# A minibinder on the helical face of a LuxR-type domain

The surface this binder covered was mostly helical, with a nonpolar stretch of leucine, methionine, isoleucine and phenylalanine bordered by tyrosines and polar or charged side chains. It belonged to an HTH luxR-type domain-containing protein from Bacteroidota. All structures and binding outcomes here came from computational prediction, and none was measured in an experiment.

Target sequence: MNGNDYKTELWEKICSRDDMNAFESLFHSLNKRLIQFCVVYVRRIEIAEEIAADVFVKCWENRKSMPEIKNIEAYLFVAVKNHSLNYLKKYSSVTWNSLQNENKYELIDLFDPEKEIELKELAFKMEQAIQSLPLQAQLVFRLIKEDGMKYKDAAEILDISPKTVQTQLYRAIKKLSHIFSAYQTKAVCKSNT

Starting binder: GPTPGELILRYILTRLPTPLESQKDPDDDFYRFEQKSLELIAEGNFDQYFKDLDAFEDVVDAQ

Structure prediction before any mutation:
Amino acid sequence: MNGNDYKTELWEKICSRDDMNAFESLFHSLNKRLIQFCVVYVRRIEIAEEIAADVFVKCWENRKSMPEIKNIEAYLFVAVKNHSLNYLKKYSSVTWNSLQNENKYELIDLFDPEKEIELKELAFKMEQAIQSLPLQAQLVFRLIKEDGMKYKDAAEILDISPKTVQTQLYRAIKKLSHIFSAYQTKAVCKSNT
Amino acid sequence: GPTPGELILRYILTRLPTPLESQKDPDDDFYRFEQKSLELIAEGNFDQYFKDLDAFEDVVDAQ
């Protein structure tokens, strides 16, 4: 389903009808993605969960007084980004570099561990590789490749040009490809059962 | 069956925005690179994929 059309219809219902079911649908479609995006900045899942929740609460509370929003998904991503940056300014006893090096081992268990041990180990290695990317390349990769966002929308969210989005995506793809070319030649990827 | 490395390369490439995002201009260097890369991965020609990937940096650096 095209995300902009569907979410635009939800937002219209939320604003015009106070439609709580539409709001719940919007929340379920975006909450996990917004948290994952926020964690790139704040490096702590609990804080990312609080920021995303605050953004949704404010979105509901201000639905009647907000400017007409053309892309509610991009708006919420921008709101989470701004909230994350403000959090870091207020509580910046730790540098960006220190935050980027913490919590690299956080892994969501989506599968039966007994049957999916190889997939879990590979998913963990992929997440580690993505986290090792320079910040802007990582953000672009997650928005474009993992979220399926259009180049224009990712550019708006990150406040960069669409050409910069393409360049950063290429650099992410290149680095990740080289990291995992070594896995094709090493027994670690083949020895897991 | 495909190796874990092959699955990862497909994941890195195939969860792109659909070709619709990149297919607006068949003369666009990024579009052509993406399409050829997907073909090489599908054929299992990873040596050529990596050669093309590294060579494409000259195009990116010209921007």
């Amino acid at each position: 389903m095209n995300g902009n059309d569907y979410k635009t219809e939800l937002w219209e219902k939320i604003c015009s009808r106070d439609d709580m079911n539409a709001f719940e649908s919007l929340f379920h479609s975006l909450n996990k993605r917004l948290i994952q995006f926020c964690v790139v900045y704040v490096r702590r899942i609990e804080i990312a969960e609080e920021i995303a929740a605050d953004v949704f609460v404010k979105c509901w509370e201000n639905r009647k007084s907000m400017p007409e929003i053309k892309n509610i998904e991009a708006y919420l991503f921008v709101a989470v980004k701004n909230h994350s940056l403000n959090y870091l300014k207020k509580y910046s006893s730790v540098t960006w570099n220190s935050l980027q090096n913490e919590n690299k081992y956080e892994l969501i268990d989506l599968f039966d561990p007994e049957k999916e041990i190889e997939l879990k180990e590979l998913a963990f290695k992929m997440e580690q590789a993505i986290q090792s990317l320079p910040l802007q390349a990582q953000l672009v990769f997650r928005l474009i490749k993992e979220d399926g966002m259009k180049y224009k929308d990712a550019a708006e969210i990150l406040d960069i040009s669409p050409k910069t989005v393409q360049t950063q995506l290429y650099r992410a793809i290149k680095k990740l490809s080289h990291i995992f070319s070594a896995y094709q030649t090493k027994a670690v990827c083949k020895s897991n059962t | 069956g495909p190796t874990p490395g092959e699955l990862i390369l497909r994941y890195i490439l195939t969860r792109l925005p659909t070709p619709l995002e990149s297919q607006k201009d068949p003369d666009d260097d990024f579009y052509r690179f993406e399409q050829k890369s997907l073909e090489l991965i599908a054929e299992g020609n990873f040596d050529q994929y990596f050669k093309d990937l590294d060579a494409f940096e000259d195009v990116v650096d010209a921007q």

The binder had three helices and 63 residues. Every edit was in the binder, and residues numbered above 100 are the target's. Each design was built on the current lead, the best sequence so far, and replaced it only by ranking better.

## The first and third helices

The first design carried G5A/F56Y/V60T. Gly5 had grazed Gln184, Phe56 had packed on Tyr170, and Val60 on Thr167 and Tyr170. It scored below the starting binder. Ala5 reached Phe180 and Gln184, and Tyr56 stayed on Tyr170, but Thr60 made no lasting contact and Glu57 lost its salt bridge to Lys174. A polar threonine may have loosened this end of helix 3.

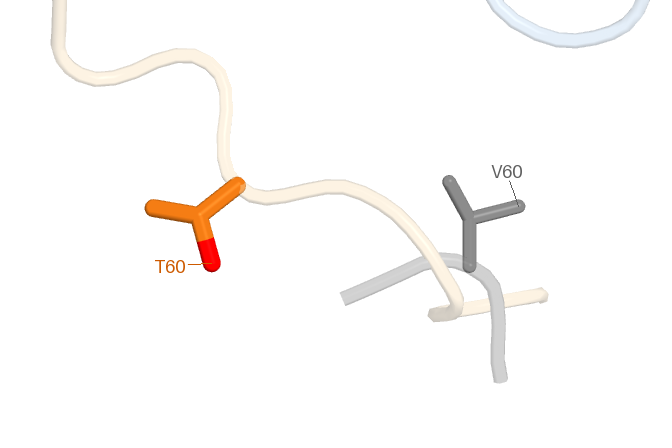
V60T, with no target residue near enough to draw; close-ups show old side chains in gray, new ones in orange and target residues in blue. Dashes in these pictures mark polar contacts in a single prediction; the discussion ignores those that don't recur across predictions.

P4L/I8T/F50S altered Pro4, which brushed Leu122; Ile8, which lay against Leu122, Met126 and Phe180; and Phe50, which covered Ser177, His178 and Ser181. The design ranked far worse and could not be placed reliably on the target. Shrinking two hydrophobic side chains to polar ones probably removed too much packing.

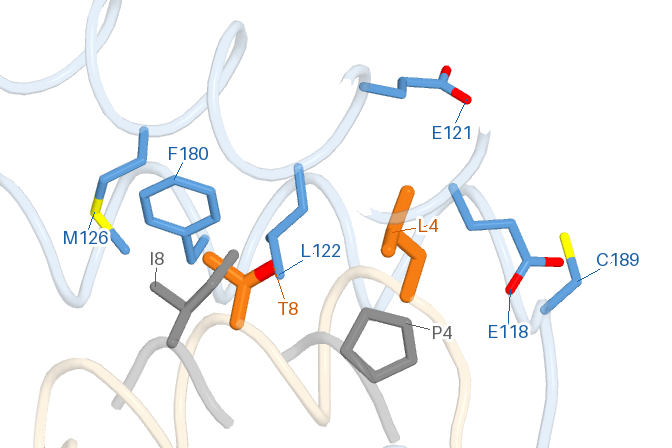
I8T and P4L near target residues Leu122, Met126 and Phe180.

In L16I/F46Y/L53Y, Leu16 and Phe46 had only skimmed Lys145 and Gln184, respectively, while Leu53 had packed on Tyr170 and Lys174 and hydrogen-bonded to Tyr170 through its backbone. This was expected to be a much weaker binder, with no dependable bound arrangement. Tyrosine may have been too bulky for the leucine's space.

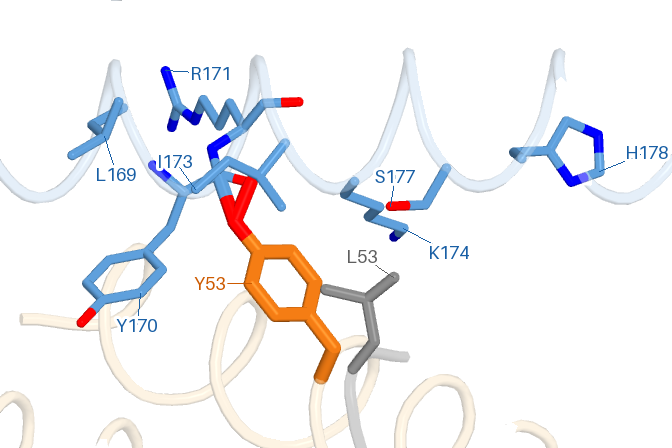
L53Y among target residues Tyr170, Ile173 and Lys174.

## The loop after helix 1 and its surroundings

P17L/T18A/L20D changed three residues that had no stable contact with the target. It was predicted to bind more tightly and became the current lead. The binder shifted: Leu17 packed on Ile173, the Ala18 backbone hydrogen-bonded to Lys145, and Asp20 grazed Ile144. Leu9 and Ile12 gained packing partners, while Ile8 lost some. Replacing proline may have freed the end of helix 1 to settle against the target, though no edit was tested alone.

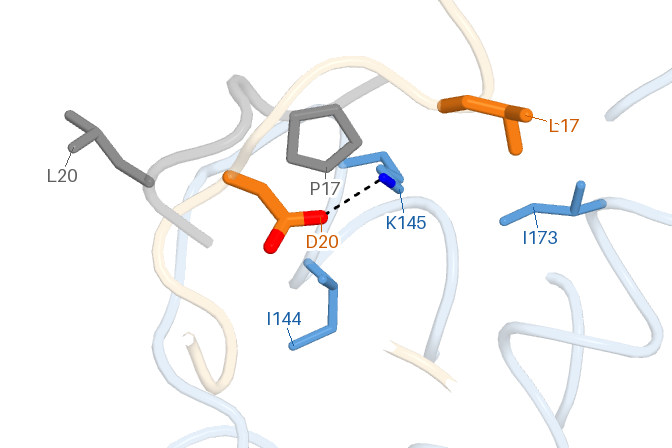
P17L and L20D with target residues Ile144, Lys145 and Ile173.

Pro4, Arg15 and Glu21, none steadily engaged in the new lead, were changed by P4K/R15Y/E21D. The ranking hardly moved. Lys4 formed a salt bridge with Glu118 and Tyr15 packed on Met126, but Ile12 left Met126, Leu17 left Ile173 and Phe30 left Leu169. Gains and losses may have cancelled.

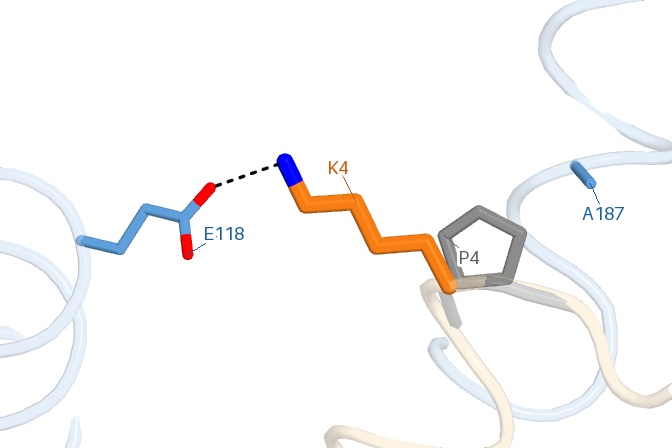
P4K with target residues Glu118 and Ala187.

G1S/S22D/Y49F replaced the unengaged Gly1 and Ser22, along with Tyr49, which both packed on and hydrogen-bonded to Ser177. It scored about level with the current lead. Asp22 lay against Lys150 and bonded to the Tyr151 backbone, while Glu34 lost its salt bridge to Lys145. Phe49 kept the packing on Ser177, suggesting that the hydroxyl was dispensable.

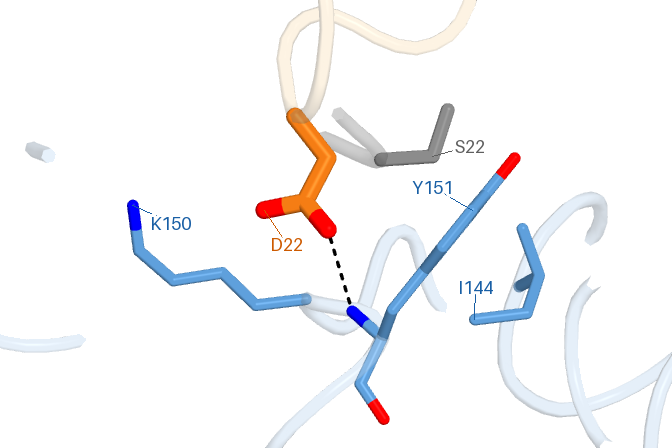
S22D beside target residues Ile144, Lys150 and Tyr151.

S22G/E34Q/Y49F revisited Ser22 and Tyr49 and neutralized Glu34, the partner of Lys145. Predicted binding was essentially unchanged. Gln34 only brushed the lysine, Phe49 again rested on Ser177, and Asp20 gained a hydrogen bond to Tyr151. The salt bridge apparently contributed little, or the loop made up for it.

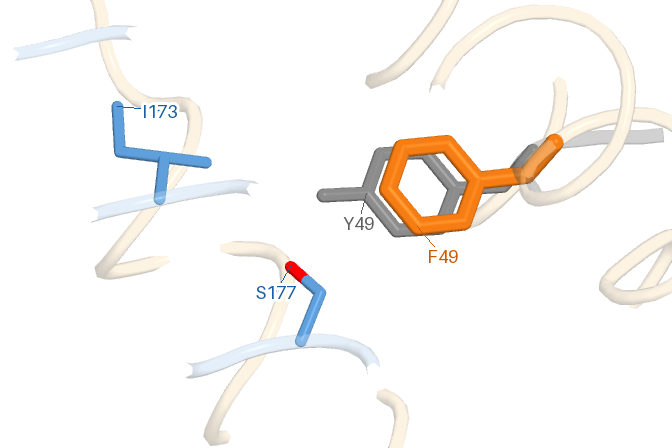
Y49F with target residues Ile173 and Ser177.

## The target helix around Tyr170 and Ser177

T3D/L13Q/F30Q involved Thr3, which had no regular partner; Leu13, which packed on Ser177; and Phe30, which lay across Gln166, Leu169 and Tyr170. It ranked far worse. The binder moved, Gln13 disengaged, and Ile12 came off Leu122 and Met126. Gln30 hydrogen-bonded to Tyr151, Gln166 and Tyr170, but these bonds seemingly could not replace nonpolar packing, perhaps because polar groups must give up water to form them.

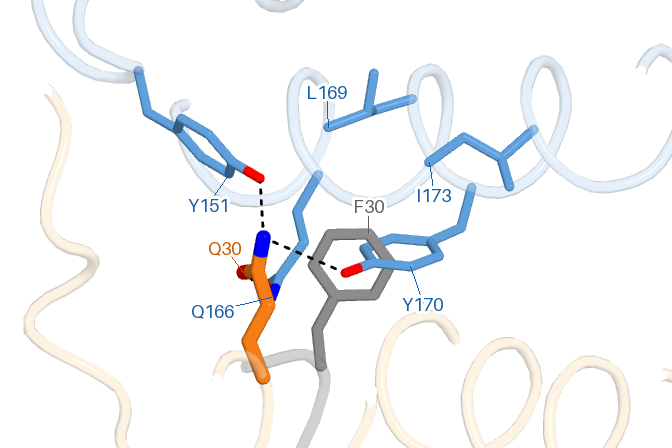
F30Q among target residues Tyr151, Gln166, Leu169 and Tyr170.

Before L9Y/Y49L/D54Y, Leu9 had packed on Phe180 and Gln184, Tyr49 had met Ser177, and Asp54 had hydrogen-bonded to His178. The combination was predicted to weaken binding greatly, and its placement was uncertain. Two added rings may have crowded the interface, or the ring removed at position 49 may have been needed.

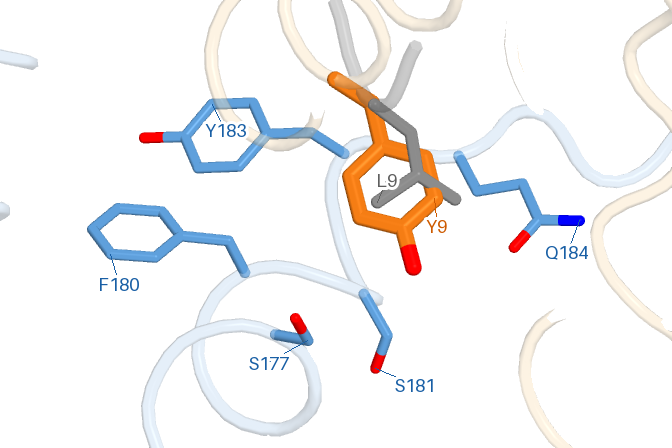
L9Y near target residues Phe180, Ser181 and Gln184.

G5F/Q23H/E57I changed Gly5, just touching Tyr183; Gln23, just touching Tyr151 and Gln166; and Glu57, which hydrogen-bonded to Tyr170 and formed salt bridges with Arg171 and Lys174. It scored far below the current lead. Phe5 packed widely around Tyr183 and His23 bonded to Tyr151. Ile57 kept only packing, however, and Leu53 and Val60 came away from Tyr170. Losing the carboxylate beside two positive charges was a likely cause.

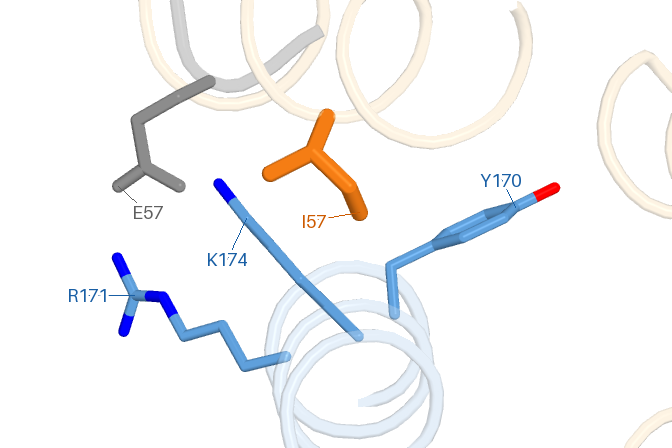
E57I facing target residues Tyr170, Arg171 and Lys174.

G5L/L13Q/F30V returned to Gly5 by Tyr183, Leu13 on Ser177, and Phe30 on the patch around Leu169. It was predicted to bind more weakly. In a shifted arrangement, Leu5 packed on Phe180, Tyr183 and Gln184, which coincided with Leu9 losing its usual partners. Gln13 and Val30 made only glancing contacts. Valine may have been too short, but both designs that changed Phe30 also carried L13Q, so the effects could not be separated.

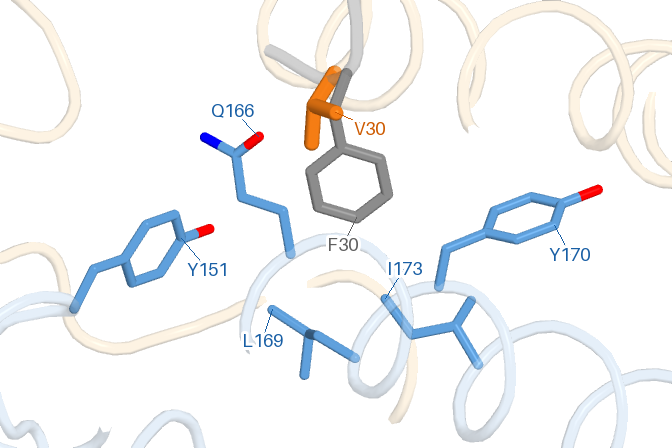
F30V near target residues Gln166, Leu169 and Tyr170.

G5A/F50T/L53Y paired an edit at the lightly engaged Gly5 with edits at Phe50, over His178, and Leu53, against Tyr170 and Lys174. It ranked far worse and yielded no trustworthy complex. As this echoed the earlier L53Y design, crowding was plausible, as was the loss of the Phe50 ring.

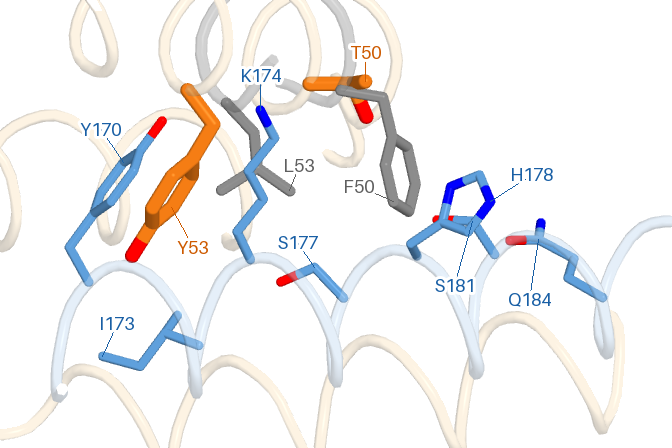
L53Y and F50T along target residues Tyr170, Lys174, Ser177 and His178.

E21D/F50N/D54F replaced the free Glu21 and two partners of His178, Phe50 and Asp54. It was expected to be a weaker binder. Asn50 made no lasting contact, Phe54 packed on Lys174, and both Glu57 and Asp61 lost salt bridges to Arg171. A ring one helical turn away apparently could not stand in for the original ring and hydrogen bond.

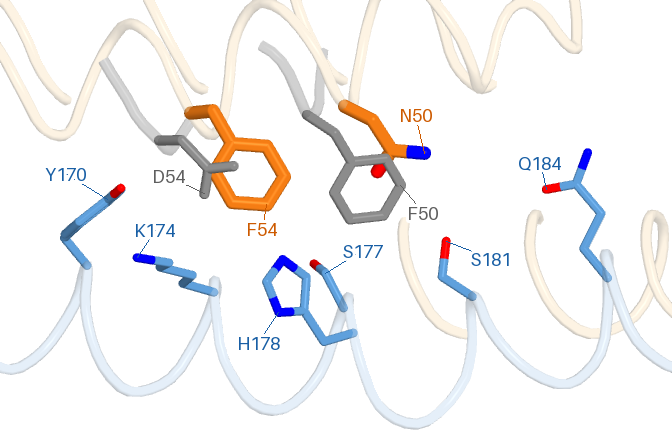
F50N and D54F near target residues Lys174, Ser177 and His178.

## Contacts around Leu122 and Lys145

I8Q/E34A/F56D altered Ile8 on Leu122 and Tyr183, Glu34 opposite Lys145, and Phe56 on Tyr170. The design scored far below the current lead. The binder was displaced, and none of the new side chains held a contact. Since an earlier design had tolerated E34Q, the two lost hydrophobic groups were the likelier cause.

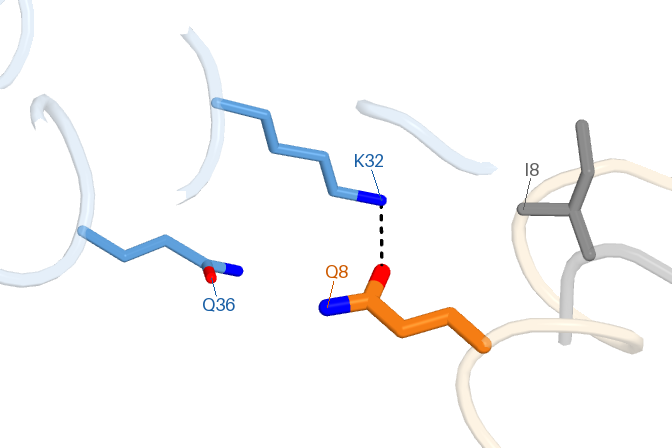
I8Q with target residues Lys32 and Gln36.

D20N/D27N/N45D swapped acids and amides in the loops, where Asp20 grazed Ile144 and the other two had no steady partner. It ranked about the same. Asn20 bonded to the Ile144 backbone and packed on Gly148, and its neighbours gained hydrogen bonds too. The contacts did not explain why this brought no benefit.

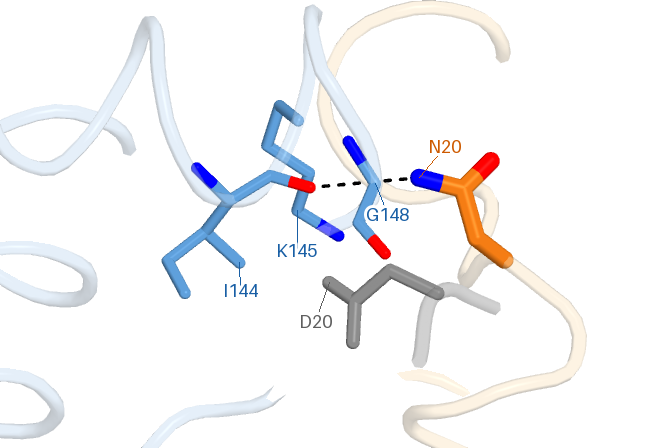
D20N beside target residues Ile144, Lys145 and Gly148.

R10M/R15Y/Y49F replaced two arginines without stable target contacts, plus Tyr49 at Ser177. It was predicted to strengthen binding and became the current lead. Met10 stayed off the target, Tyr15 brushed Phe141, Lys145 and Glu146, and Phe49 stayed on Ser177, while the Glu34 salt bridge disappeared. These contacts offered no clear explanation, though less positive charge may have suited a lysine-bearing surface. R15Y and Y49F had each appeared in neutral designs, so R10M or the combination may have mattered.

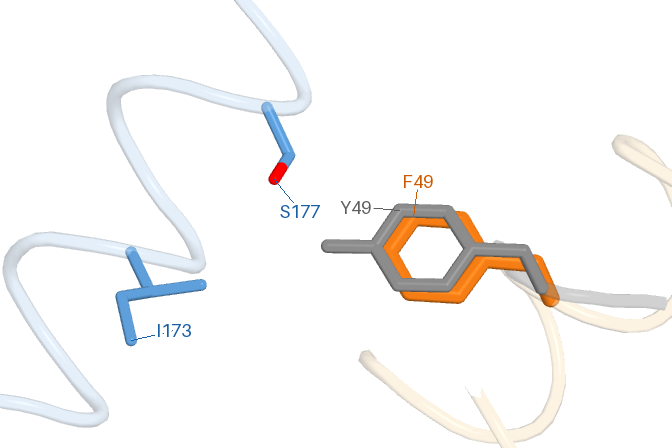
Y49F next to target residues Ile173 and Ser177.

## From Tyr170 to Gln184

F49W/F50Q/E57L changed Phe49 on Ser177, Phe50 across Ser177, His178 and Ser181, and Glu57, bonded to Tyr170 and Lys174. It was predicted to bind far more weakly. Trp49 reached Ile173, Gln50 made only a hydrogen bond to Ser177, and Asp54 released His178. Leu57 packed on Tyr170, Arg171 and Lys174 but, like isoleucine before it, could not pair with their charges or donate or accept side-chain hydrogen bonds. That and the missing ring probably outweighed the added packing.

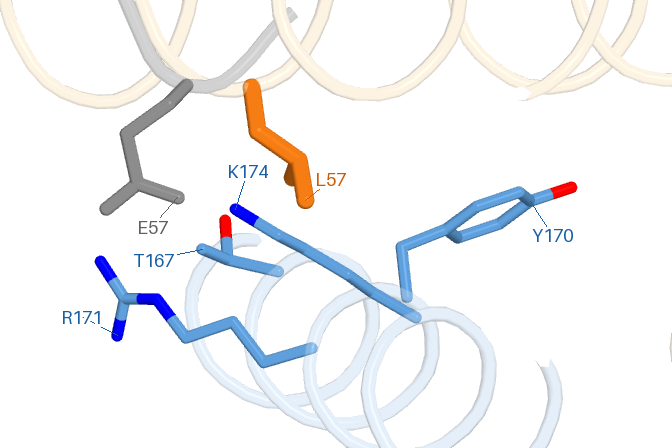
E57L among target residues Thr167, Tyr170, Arg171 and Lys174.

L9H/P19V/F50L edited Leu9 on Phe180 and Gln184, the unengaged Pro19, and Phe50 over His178 and its flanking serines. It ranked far worse. The binder shifted, His9 traded Phe180 for a hydrogen bond to Ser181, and Ile8 lost Leu122 and Tyr183. Val19 reached Tyr151, while Leu50 fell short of Ser181. A polar residue at position 9 may have unseated helix 1, with the smaller Leu50 possibly adding to the loss.

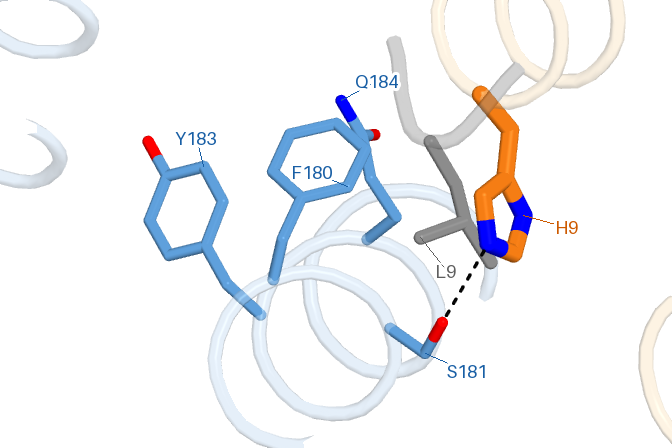
L9H with target residues Phe180, Ser181 and Gln184.

## The whole interface

The best design combined P17L/T18A/L20D with R10M/R15Y/Y49F. It scored far above the starting binder, and its interface was predicted with confidence.

Final binder: GPTPGELILMYILTYLLAPDESQKDPDDDFYRFEQKSLELIAEGNFDQFFKDLDAFEDVVDAQ

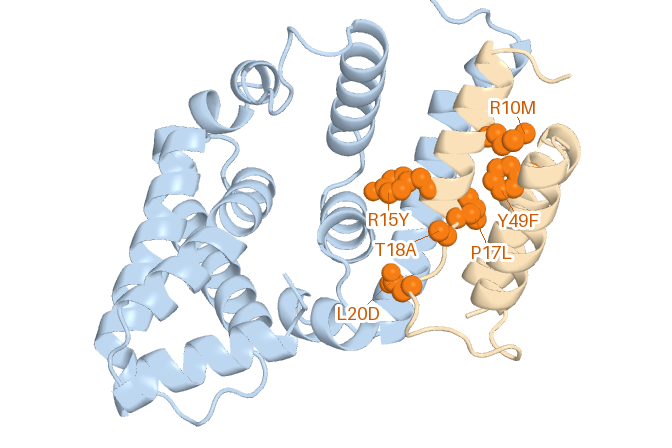
The final complex, with the target pale blue, the binder pale orange and the side chains that differ from the start as orange spheres.

Because edits came in groups, the preferences at single positions remained inferences. On helix 1, the predictions favored aliphatic side chains: Ile8, Leu9 and Ile12 over the target's Leu122, Met126, Phe180 and Tyr183, followed by Leu13 on Ser177, Leu16 on Phe141 and Leu176, and Leu17 on Ile173. The backbone at positions 16 and 18 hydrogen-bonded to Lys145.

Around Tyr170, they favored rings at binder positions 30 and 56, leucine at 53 and valine at 60. Phenylalanine suited position 50 over His178, and either phenylalanine or tyrosine suited 49. Acidic residues fitted the polar edge, with Asp54 at His178, Glu57 at Lys174 and Asp61 at Arg171.

The predictions argued against polar or smaller replacements at the packing positions, tyrosine at 9 or 53, and hydrophobic residues at 54 or 57. Extra hydrogen bonds from the loops did not by themselves go with better predicted binding.